Scientist: The target is a DinB-like domain-containing protein from unclassified Armatimonadota.

Target sequence: MSTTAALTAQYLGTLAMLRQSVERCPADLWEKTAGMRPRQFWRIAYHATYYTDLYLAQTEADFTDPPHYQEEATNLWAEPKDGVQPRTLTPDEVLAYIDEVMAGLPARVEALDLEAPESGYHWYPGFTKLEHQFLNLRHLGIHVGQLQELLMGAGVDVNWLSRAK

Starting minibinder: MKSFSRMTAAQLQEEMQDIIANGRGSGRDLDELVFIYRRAQRLLKKGSPEAAAIRAIQQEAREAFERMARALDEAGESYFFF

Computed backbone of the complex, before any changes:
Amino acid sequence: MSTTAALTAQYLGTLAMLRQSVERCPADLWEKTAGMRPRQFWRIAYHATYYTDLYLAQTEADFTDPPHYQEEATNLWAEPKDGVQPRTLTPDEVLAYIDEVMAGLPARVEALDLEAPESGYHWYPGFTKLEHQFLNLRHLGIHVGQLQELLMGAGVDVNWLSRAK
Amino acid sequence: MKSFSRMTAAQLQEEMQDIIANGRGSGRDLDELVFIYRRAQRLLKKGSPEAAAIRAIQQEAREAFERMARALDEAGESYFFF
Repeated sequence: MSTTAALTAQYLGTLAMLRQSVERCPADLWEKTAGMRPRQFWRIAYHATYYTDLYLAQTEADFTDPPHYQEEATNLWAEPKDGVQPRTLTPDEVLAYIDEVMAGLPARVEALDLEAPESGYHWYPGFTKLEHQFLNLRHLGIHVGQLQELLMGAGVDVNWLSRAK
Repeated sequence: MKSFSRMTAAQLQEEMQDIIANGRGSGRDLDELVFIYRRAQRLLKKGSPEAAAIRAIQQEAREAFERMARALDEAGESYFFF
């Protein structure tokens, strides 16, 4: 199995678990704060999807934000001091975004120059493109774990997906 | 942290200069410089009559990020933006 094929399979398997988490989220959990604002279930799911999308480009300049981009929805560690809040996306809007990223993912991973000596993002200096992809996969997995913990705490069952088939 | 997504070039310049002059050089300051950089990029992509000023802001935000990140590394504190 090539590095490209392995990376694609692991991204798709992890995104499938993200997708399942959103699908199974009870309506009363969708906007609940997980610990501190702004860490709501929907914002964690959106943040994980967005940064997967962002870092699948070869460089920062190659990426175009999706039409539904909301900067405030991507930040999980602090509320804006100016009080600006994002519009809450519906579960269907977030599922559509996850589906879009999953559908494009095999072609985008195939197009990556994984041997590039730089990540393509100036805020990740000292990372090769390949190492940066492993970091991004790790990041996505962490957030899936956070969402799955919230679901199981609410009595919702989840499935382990070791890789996409 | 402020919402940078609605800032003008003048507001971005002011925020960037405040971070450079008065910031702690922390991971939060680094995060804000990246948000300023990315806002500048979005303004350039959609076309702006202030493009030269916005490119200068973008370049300065990146340079400030690199200086602060290097200082954290030299102090034995690795920066990890996300």

Colleague: All structures and outcomes here are computed predictions, plausible but untested by measurement.

Scientist: What happens with p.Arg62Asn in the binder's helix 3 and p.Phe82Val at its C terminus?

Colleague: Predicted affinity decreases, so the starting design remains the baseline. Position 62 still touches target His122, while the smaller Val82 trades target Tyr51 for His139. Binder Phe65 also loses target His122. Neither edit can be blamed alone.

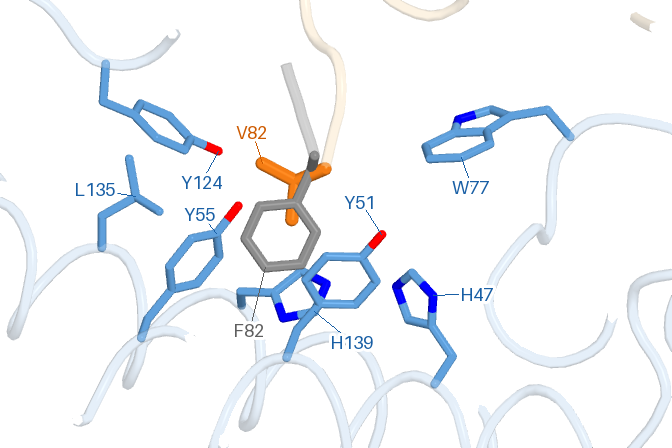
The p.Phe82Val edit near target Tyr51 and His139, with the old side chain gray, the new one orange and target residues blue. These views use one predicted model apiece and draw its polar contacts as dashes; the description keeps to bonds found in a majority of the models.

Scientist: And p.Val34Phe with p.Arg38His, in helix 2?

Colleague: Computed binding goes down sharply, and the variant cannot be placed reliably. In the baseline, both residues touch target Trp123, and binder Arg38 also hydrogen-bonds to target Tyr50 and forms a salt bridge with Asp65. Shorter, mostly neutral histidine probably cannot replace arginine, and phenylalanine may crowd the site.

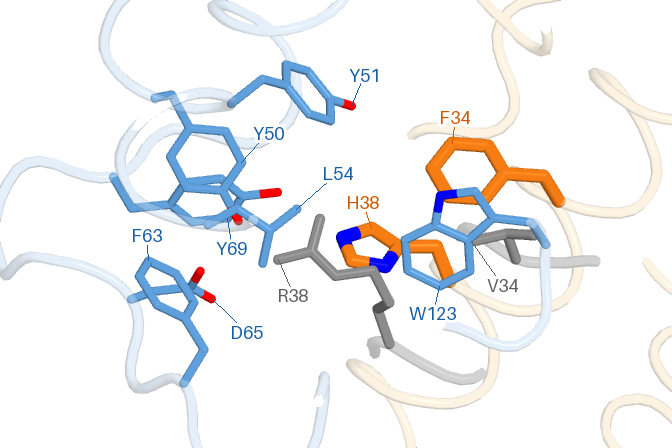
The p.Arg38His and p.Val34Phe edits near target Tyr50, Asp65 and Trp123.

Scientist: How about p.Met1Tyr in the N-terminal loop, with p.Arg62His?

Colleague: This variant is predicted to bind more tightly and becomes the baseline. Tyr1 keeps methionine's backbone hydrogen bond to target Lys81, adds one to Asn75, and lies against the target's Ala78, Glu79 and Pro80. His62 still touches target His122. The ring's broader coverage of that loop plausibly helps, though it isn't tested alone.

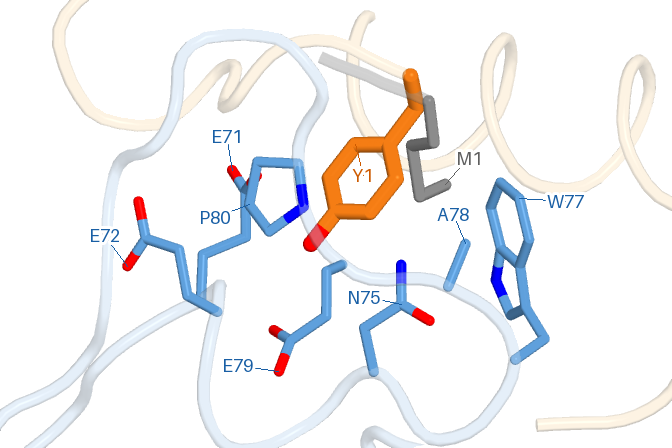
The p.Met1Tyr edit near target Asn75, Ala78, Glu79 and Pro80.

Scientist: What about p.Phe65Ser in helix 3, with p.Phe81Ile and p.Phe82Ile in the tail?

Colleague: Predicted affinity increases, and all three edits carry forward. Ser65 replaces aromatic contact with target His122 and Trp123 by a hydrogen bond to that histidine, which may suit its polar ring. Position 81 stays marginal, and 82 moves from target Tyr51 to His139. Binder Tyr37 also gains a hydrogen bond to target Glu60 and contact with Trp123, so the benefit could be indirect.

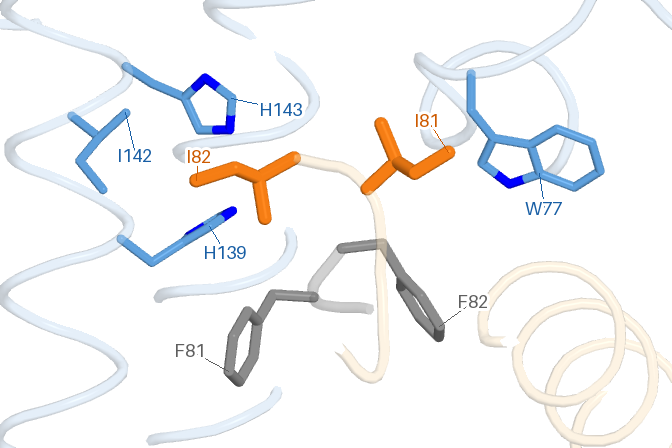
The p.Phe82Ile and p.Phe81Ile edits near target Trp77 and His139, with the old binder overlaid on the new pose.

Scientist: Suppose helix 2 takes p.Val34Ile, p.Phe35Trp and p.Tyr37Asn?

Colleague: That is predicted to weaken binding greatly. Ile34 retains target Trp123, and the larger Trp35 extends from target Glu71 to Thr74 and Asn75. But Asn37 keeps only target His122, giving up Glu60 and Trp123. A short polar side chain may cover this aromatic patch poorly, although the binder's N-terminal loop loses contacts too.

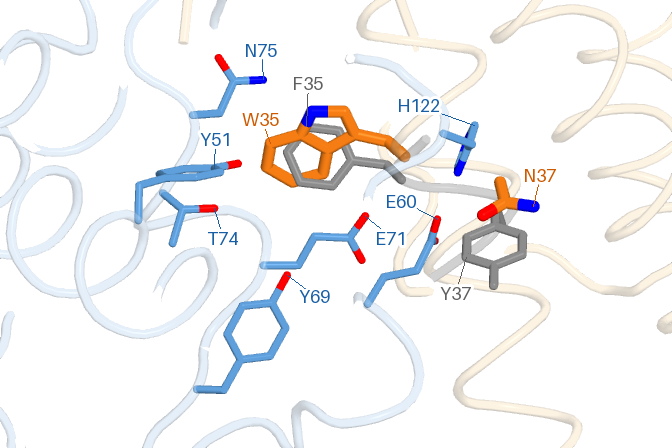
The p.Phe35Trp and p.Tyr37Asn edits near target Glu60, Glu71, Asn75 and His122.

Scientist: What do p.Arg6Lys, p.Arg42Gln and p.Glu66Ile do?

Colleague: The variant scores below the baseline. In the N-terminal loop, Lys6 only grazes target Val84, where arginine rests. On helix 2, neutral Gln42 reduces the salt bridge with target Asp65 to a hydrogen bond and loses Tyr69. On helix 3, Ile66 settles against target His122, but binder His62 and Ser65 stop hydrogen-bonding to it. These polar losses may outweigh the added packing.

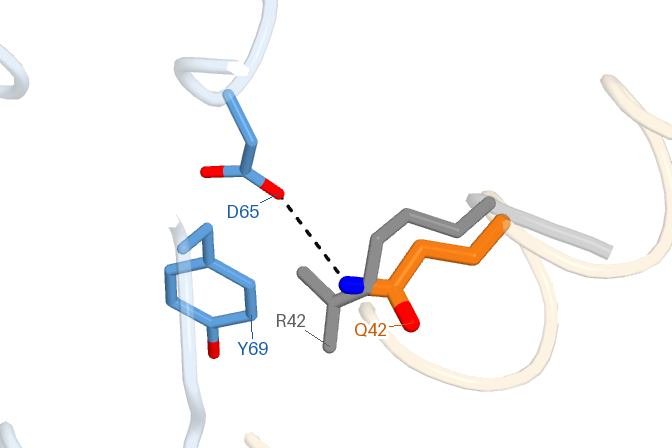
The p.Arg42Gln edit near target Asp65 and Tyr69.

Scientist: And p.Ser3Lys, p.Arg42Phe and p.Ile82Thr?

Colleague: Predicted affinity decreases steeply. The pose shifts, and Lys3 loses serine's hydrogen bonds from the N-terminal loop to target Glu72 and Asp82. Phe42 still meets target Tyr69 but has no charge to pair with Asp65, while Thr82 leaves target His139. Binder Tyr1 also sheds contacts, suggesting that the disruption spreads.

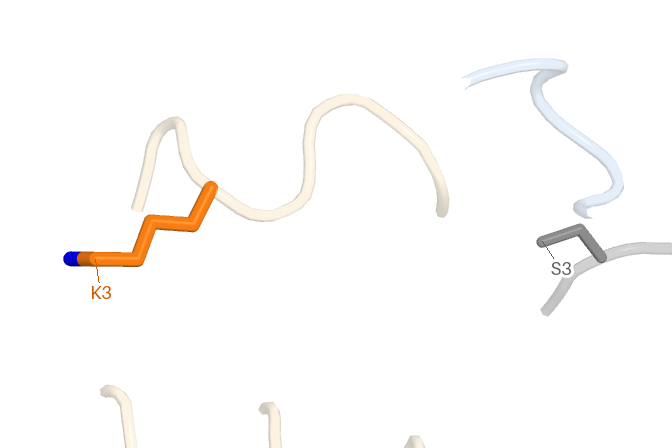
The p.Ser3Lys edit, with the old binder overlaid on the new pose.

Scientist: How do p.Tyr1Trp, p.Arg28Leu and p.His62Ser fare?

Colleague: Computed binding goes down. Trp1 reaches further, to target Glu71 and Glu72, but Leu28 on helix 2 loses target Trp77, and Ser62 touches target His122 without the earlier hydrogen bond. A bigger ring at position 1 apparently doesn't make up for the accompanying changes.

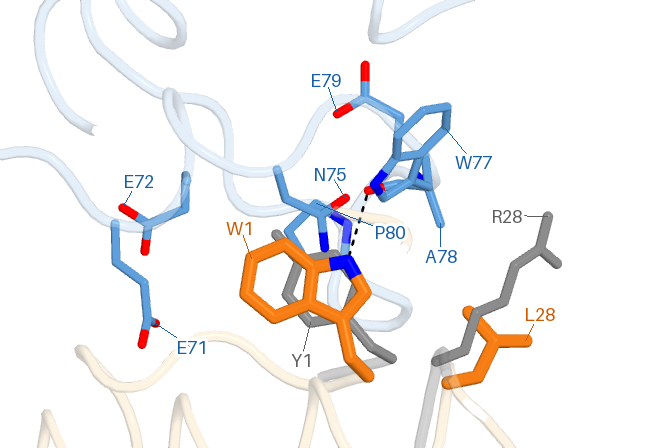
The p.Tyr1Trp and p.Arg28Leu edits near target Glu71, Trp77 and Pro80.

Scientist: What if p.Arg28Leu comes with p.Ser5Arg in the N-terminal loop?

Colleague: The variant is predicted to bind more weakly. Leu28 keeps target Trp77 this time, whereas Arg5 loses serine's hydrogen bonds to target Glu71 and Glu72. That suggests a compact fit matters more here than a positive charge near glutamates.

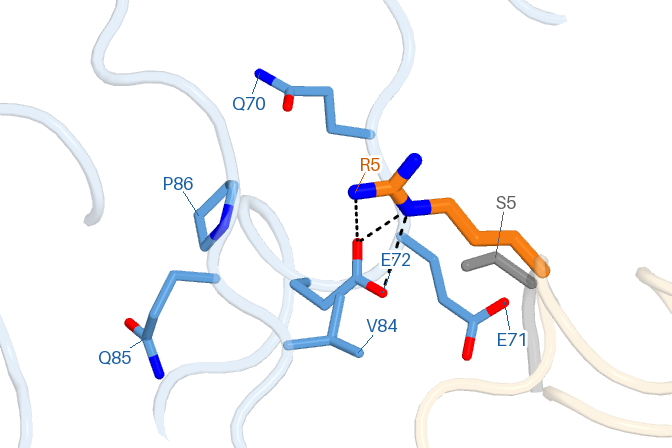
The p.Ser5Arg edit near target Glu71, Glu72 and Val84.

Scientist: And p.Arg28Glu, with p.Tyr79His in the tail?

Colleague: Predicted affinity is essentially unchanged, and the baseline stays. Position 28 touches target Trp77 despite the charge reversal. His79 retains target Tyr124 and adds a hydrogen bond to the backbone of Trp123, but binder Phe80 loses both residues, perhaps cancelling the gain.

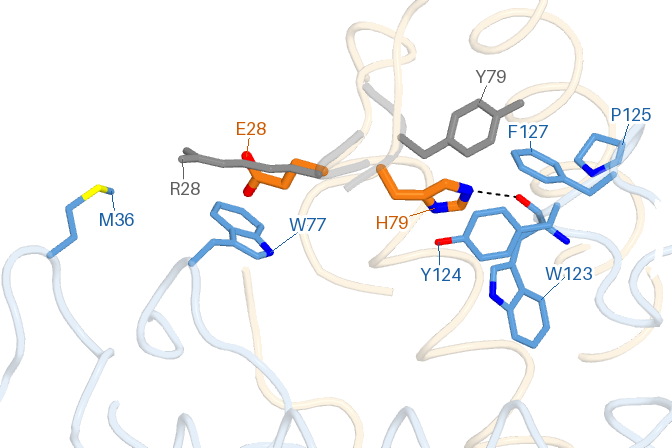
The p.Tyr79His and p.Arg28Glu edits near target Trp77, Trp123 and Tyr124.

Scientist: What about p.Phe4Asp, p.Arg28Glu and p.Glu32Arg?

Colleague: Together they are predicted to weaken binding. The binder shifts, its loop residue Asp4 loses both packing and a backbone hydrogen bond with target Glu71, and Glu28 only brushes target Trp77. Position 32 on helix 2, previously unengaged, now puts arginine near target Lys81. Like-charge repulsion could contribute at both 4 and 32.

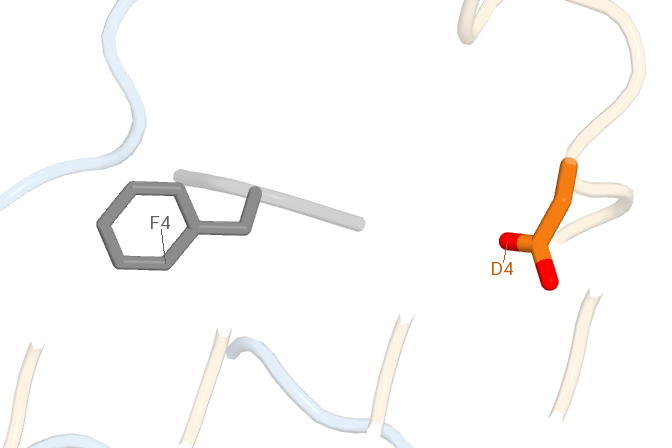
The p.Phe4Asp edit, with the old binder overlaid on the new pose.

Scientist: How does p.Ser3Asn with p.Val34Leu compare?

Colleague: It scores below the baseline. Leu34 keeps target Trp123. Asn3 still hydrogen-bonds to target Glu72 but exchanges Asp82 and Val84 for Pro80. Binder Phe4 and Ser5 lose their backbone hydrogen bonds to target Glu71, so even modest extra bulk may unsettle this loop.

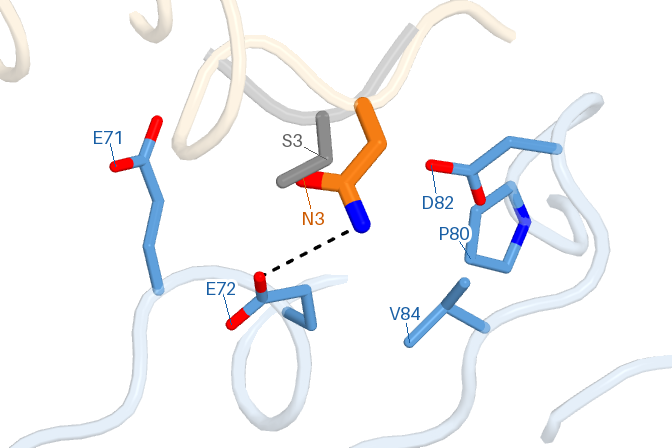
The p.Ser3Asn edit near target Glu72, Pro80, Asp82 and Val84.

Scientist: And p.Ser3Tyr, p.Lys45Gln and p.Glu66Gln?

Colleague: Predicted affinity decreases. Tyr3 loses serine's hold on target Glu72, Asp82 and Val84, and binder Tyr1 slips off target Glu79 and Pro80. Positions 45, on helix 2, and 66 make little contact before or after, so the bulky ring at 3 is the likelier cause.

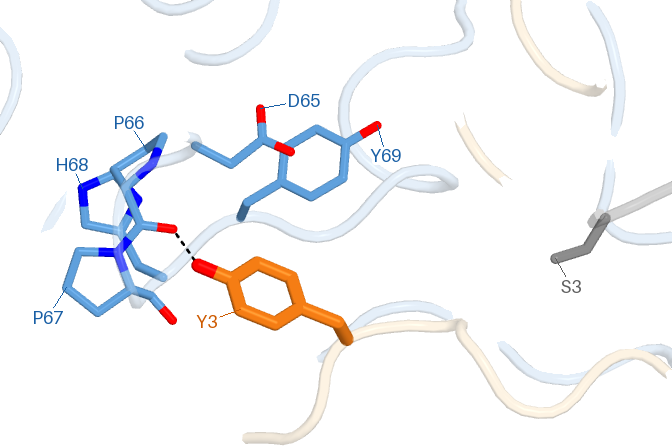
The p.Ser3Tyr edit near target Pro67, His68 and Tyr69, with the old binder overlaid on the new pose.

Scientist: What comes of p.Glu32Leu and p.Glu66Arg?

Colleague: Computed binding holds about level, so neither is kept. Leu32 gains nonpolar contact with target Trp77, while position 66 remains at the fringe of target His122. Losses at binder Tyr1, Phe4 and Ser5 may offset the new contact.

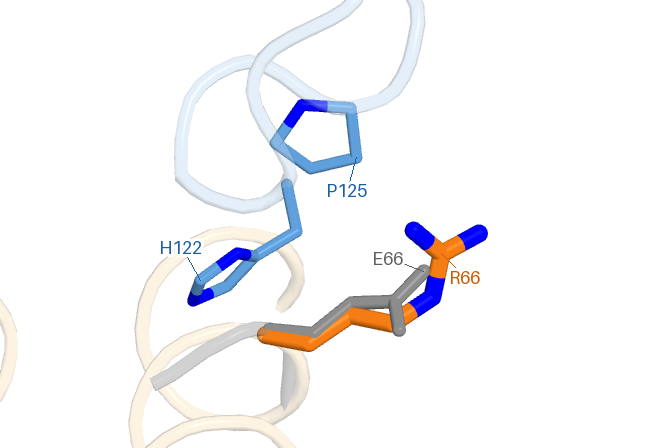
The p.Glu66Arg edit near target His122 and Pro125.

Scientist: How about p.Asp31His and p.Tyr37Ile in helix 2, with p.Asp73Leu in helix 3?

Colleague: Computed binding goes up, making this variant the baseline. His31 keeps aspartate's hydrogen bond to target Trp77 and adds one to Tyr51. Ile37 gives up target Glu60 and His122 but, unlike asparagine, retains Trp123. Leu73 rests on target Phe127, where aspartate merely skims Gly126. Nonpolar side chains probably suit these aromatic partners, though no edit is isolated.

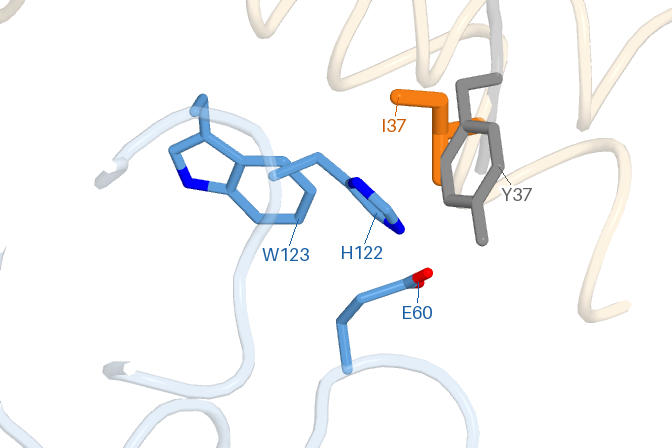
The p.Tyr37Ile edit near target Glu60, His122 and Trp123.

Scientist: And p.Phe4Tyr, p.Gln41Ser and p.Phe80Pro?

Colleague: This variant is predicted to bind far more weakly. Tyr4 largely releases target Glu71. On helix 2, the shorter Ser41 loses glutamine's hydrogen bond to the backbone of target Ala61. In the tail, Pro80 leaves target Trp123 and Tyr124 for Trp77, replacing an aromatic ring with a backbone constraint. Any of these could contribute.

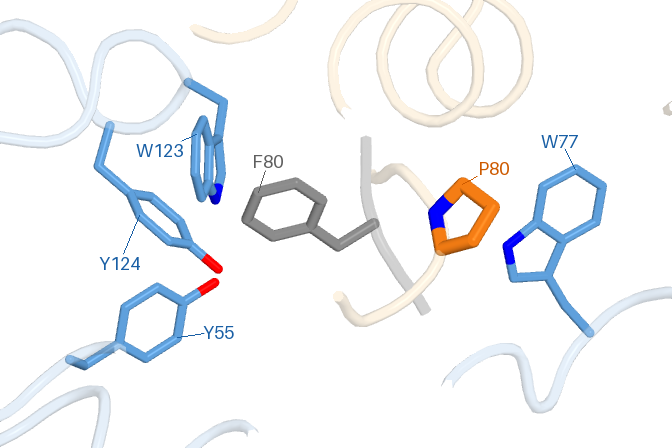
The p.Phe80Pro edit near target Trp77, Trp123 and Tyr124.

Scientist: Which design comes out best overall?

Colleague: The one carrying p.Met1Tyr, p.Asp31His, p.Tyr37Ile, p.Arg62His, p.Phe65Ser, p.Asp73Leu, p.Phe81Ile and p.Phe82Ile. It is predicted to bind far more tightly than the start, with a confidently modelled interface.

Final sequence: YKSFSRMTAAQLQEEMQDIIANGRGSGRDLHELVFIIRRAQRLLKKGSPEAAAIRAIQQEAHEASERMARALLEAGESYFII

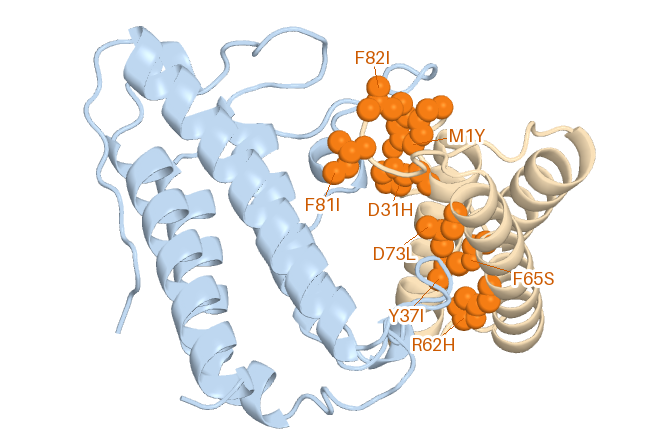
The final complex, with the target pale blue, the binder pale orange and side chains that differ from the start as orange spheres.

Scientist: So what does this target want from a binder?

Colleague: The predictions favor an N-terminal loop fitted around target Glu71, Glu72 and Pro80, with tyrosine at 1, phenylalanine at 4 and small, hydrogen-bonding serines at 3 and 5. On helix 2, they favor arginines at 38 and 42 facing target Asp65, plus hydrogen bonds from binder His31 and Gln41. The target's aromatic stretch from His122 to Phe127 suits histidine at binder position 62 and the nonpolar Val34, Ile37, Leu73 and Phe80.

They disfavor bulk at 3 and 5, loss of either arginine, a short polar residue at 37, proline at 80, and like charges near target Glu71 or Lys81. Variants enlarging Val34 also score lower. Because the edits come in groups, each preference remains an inference.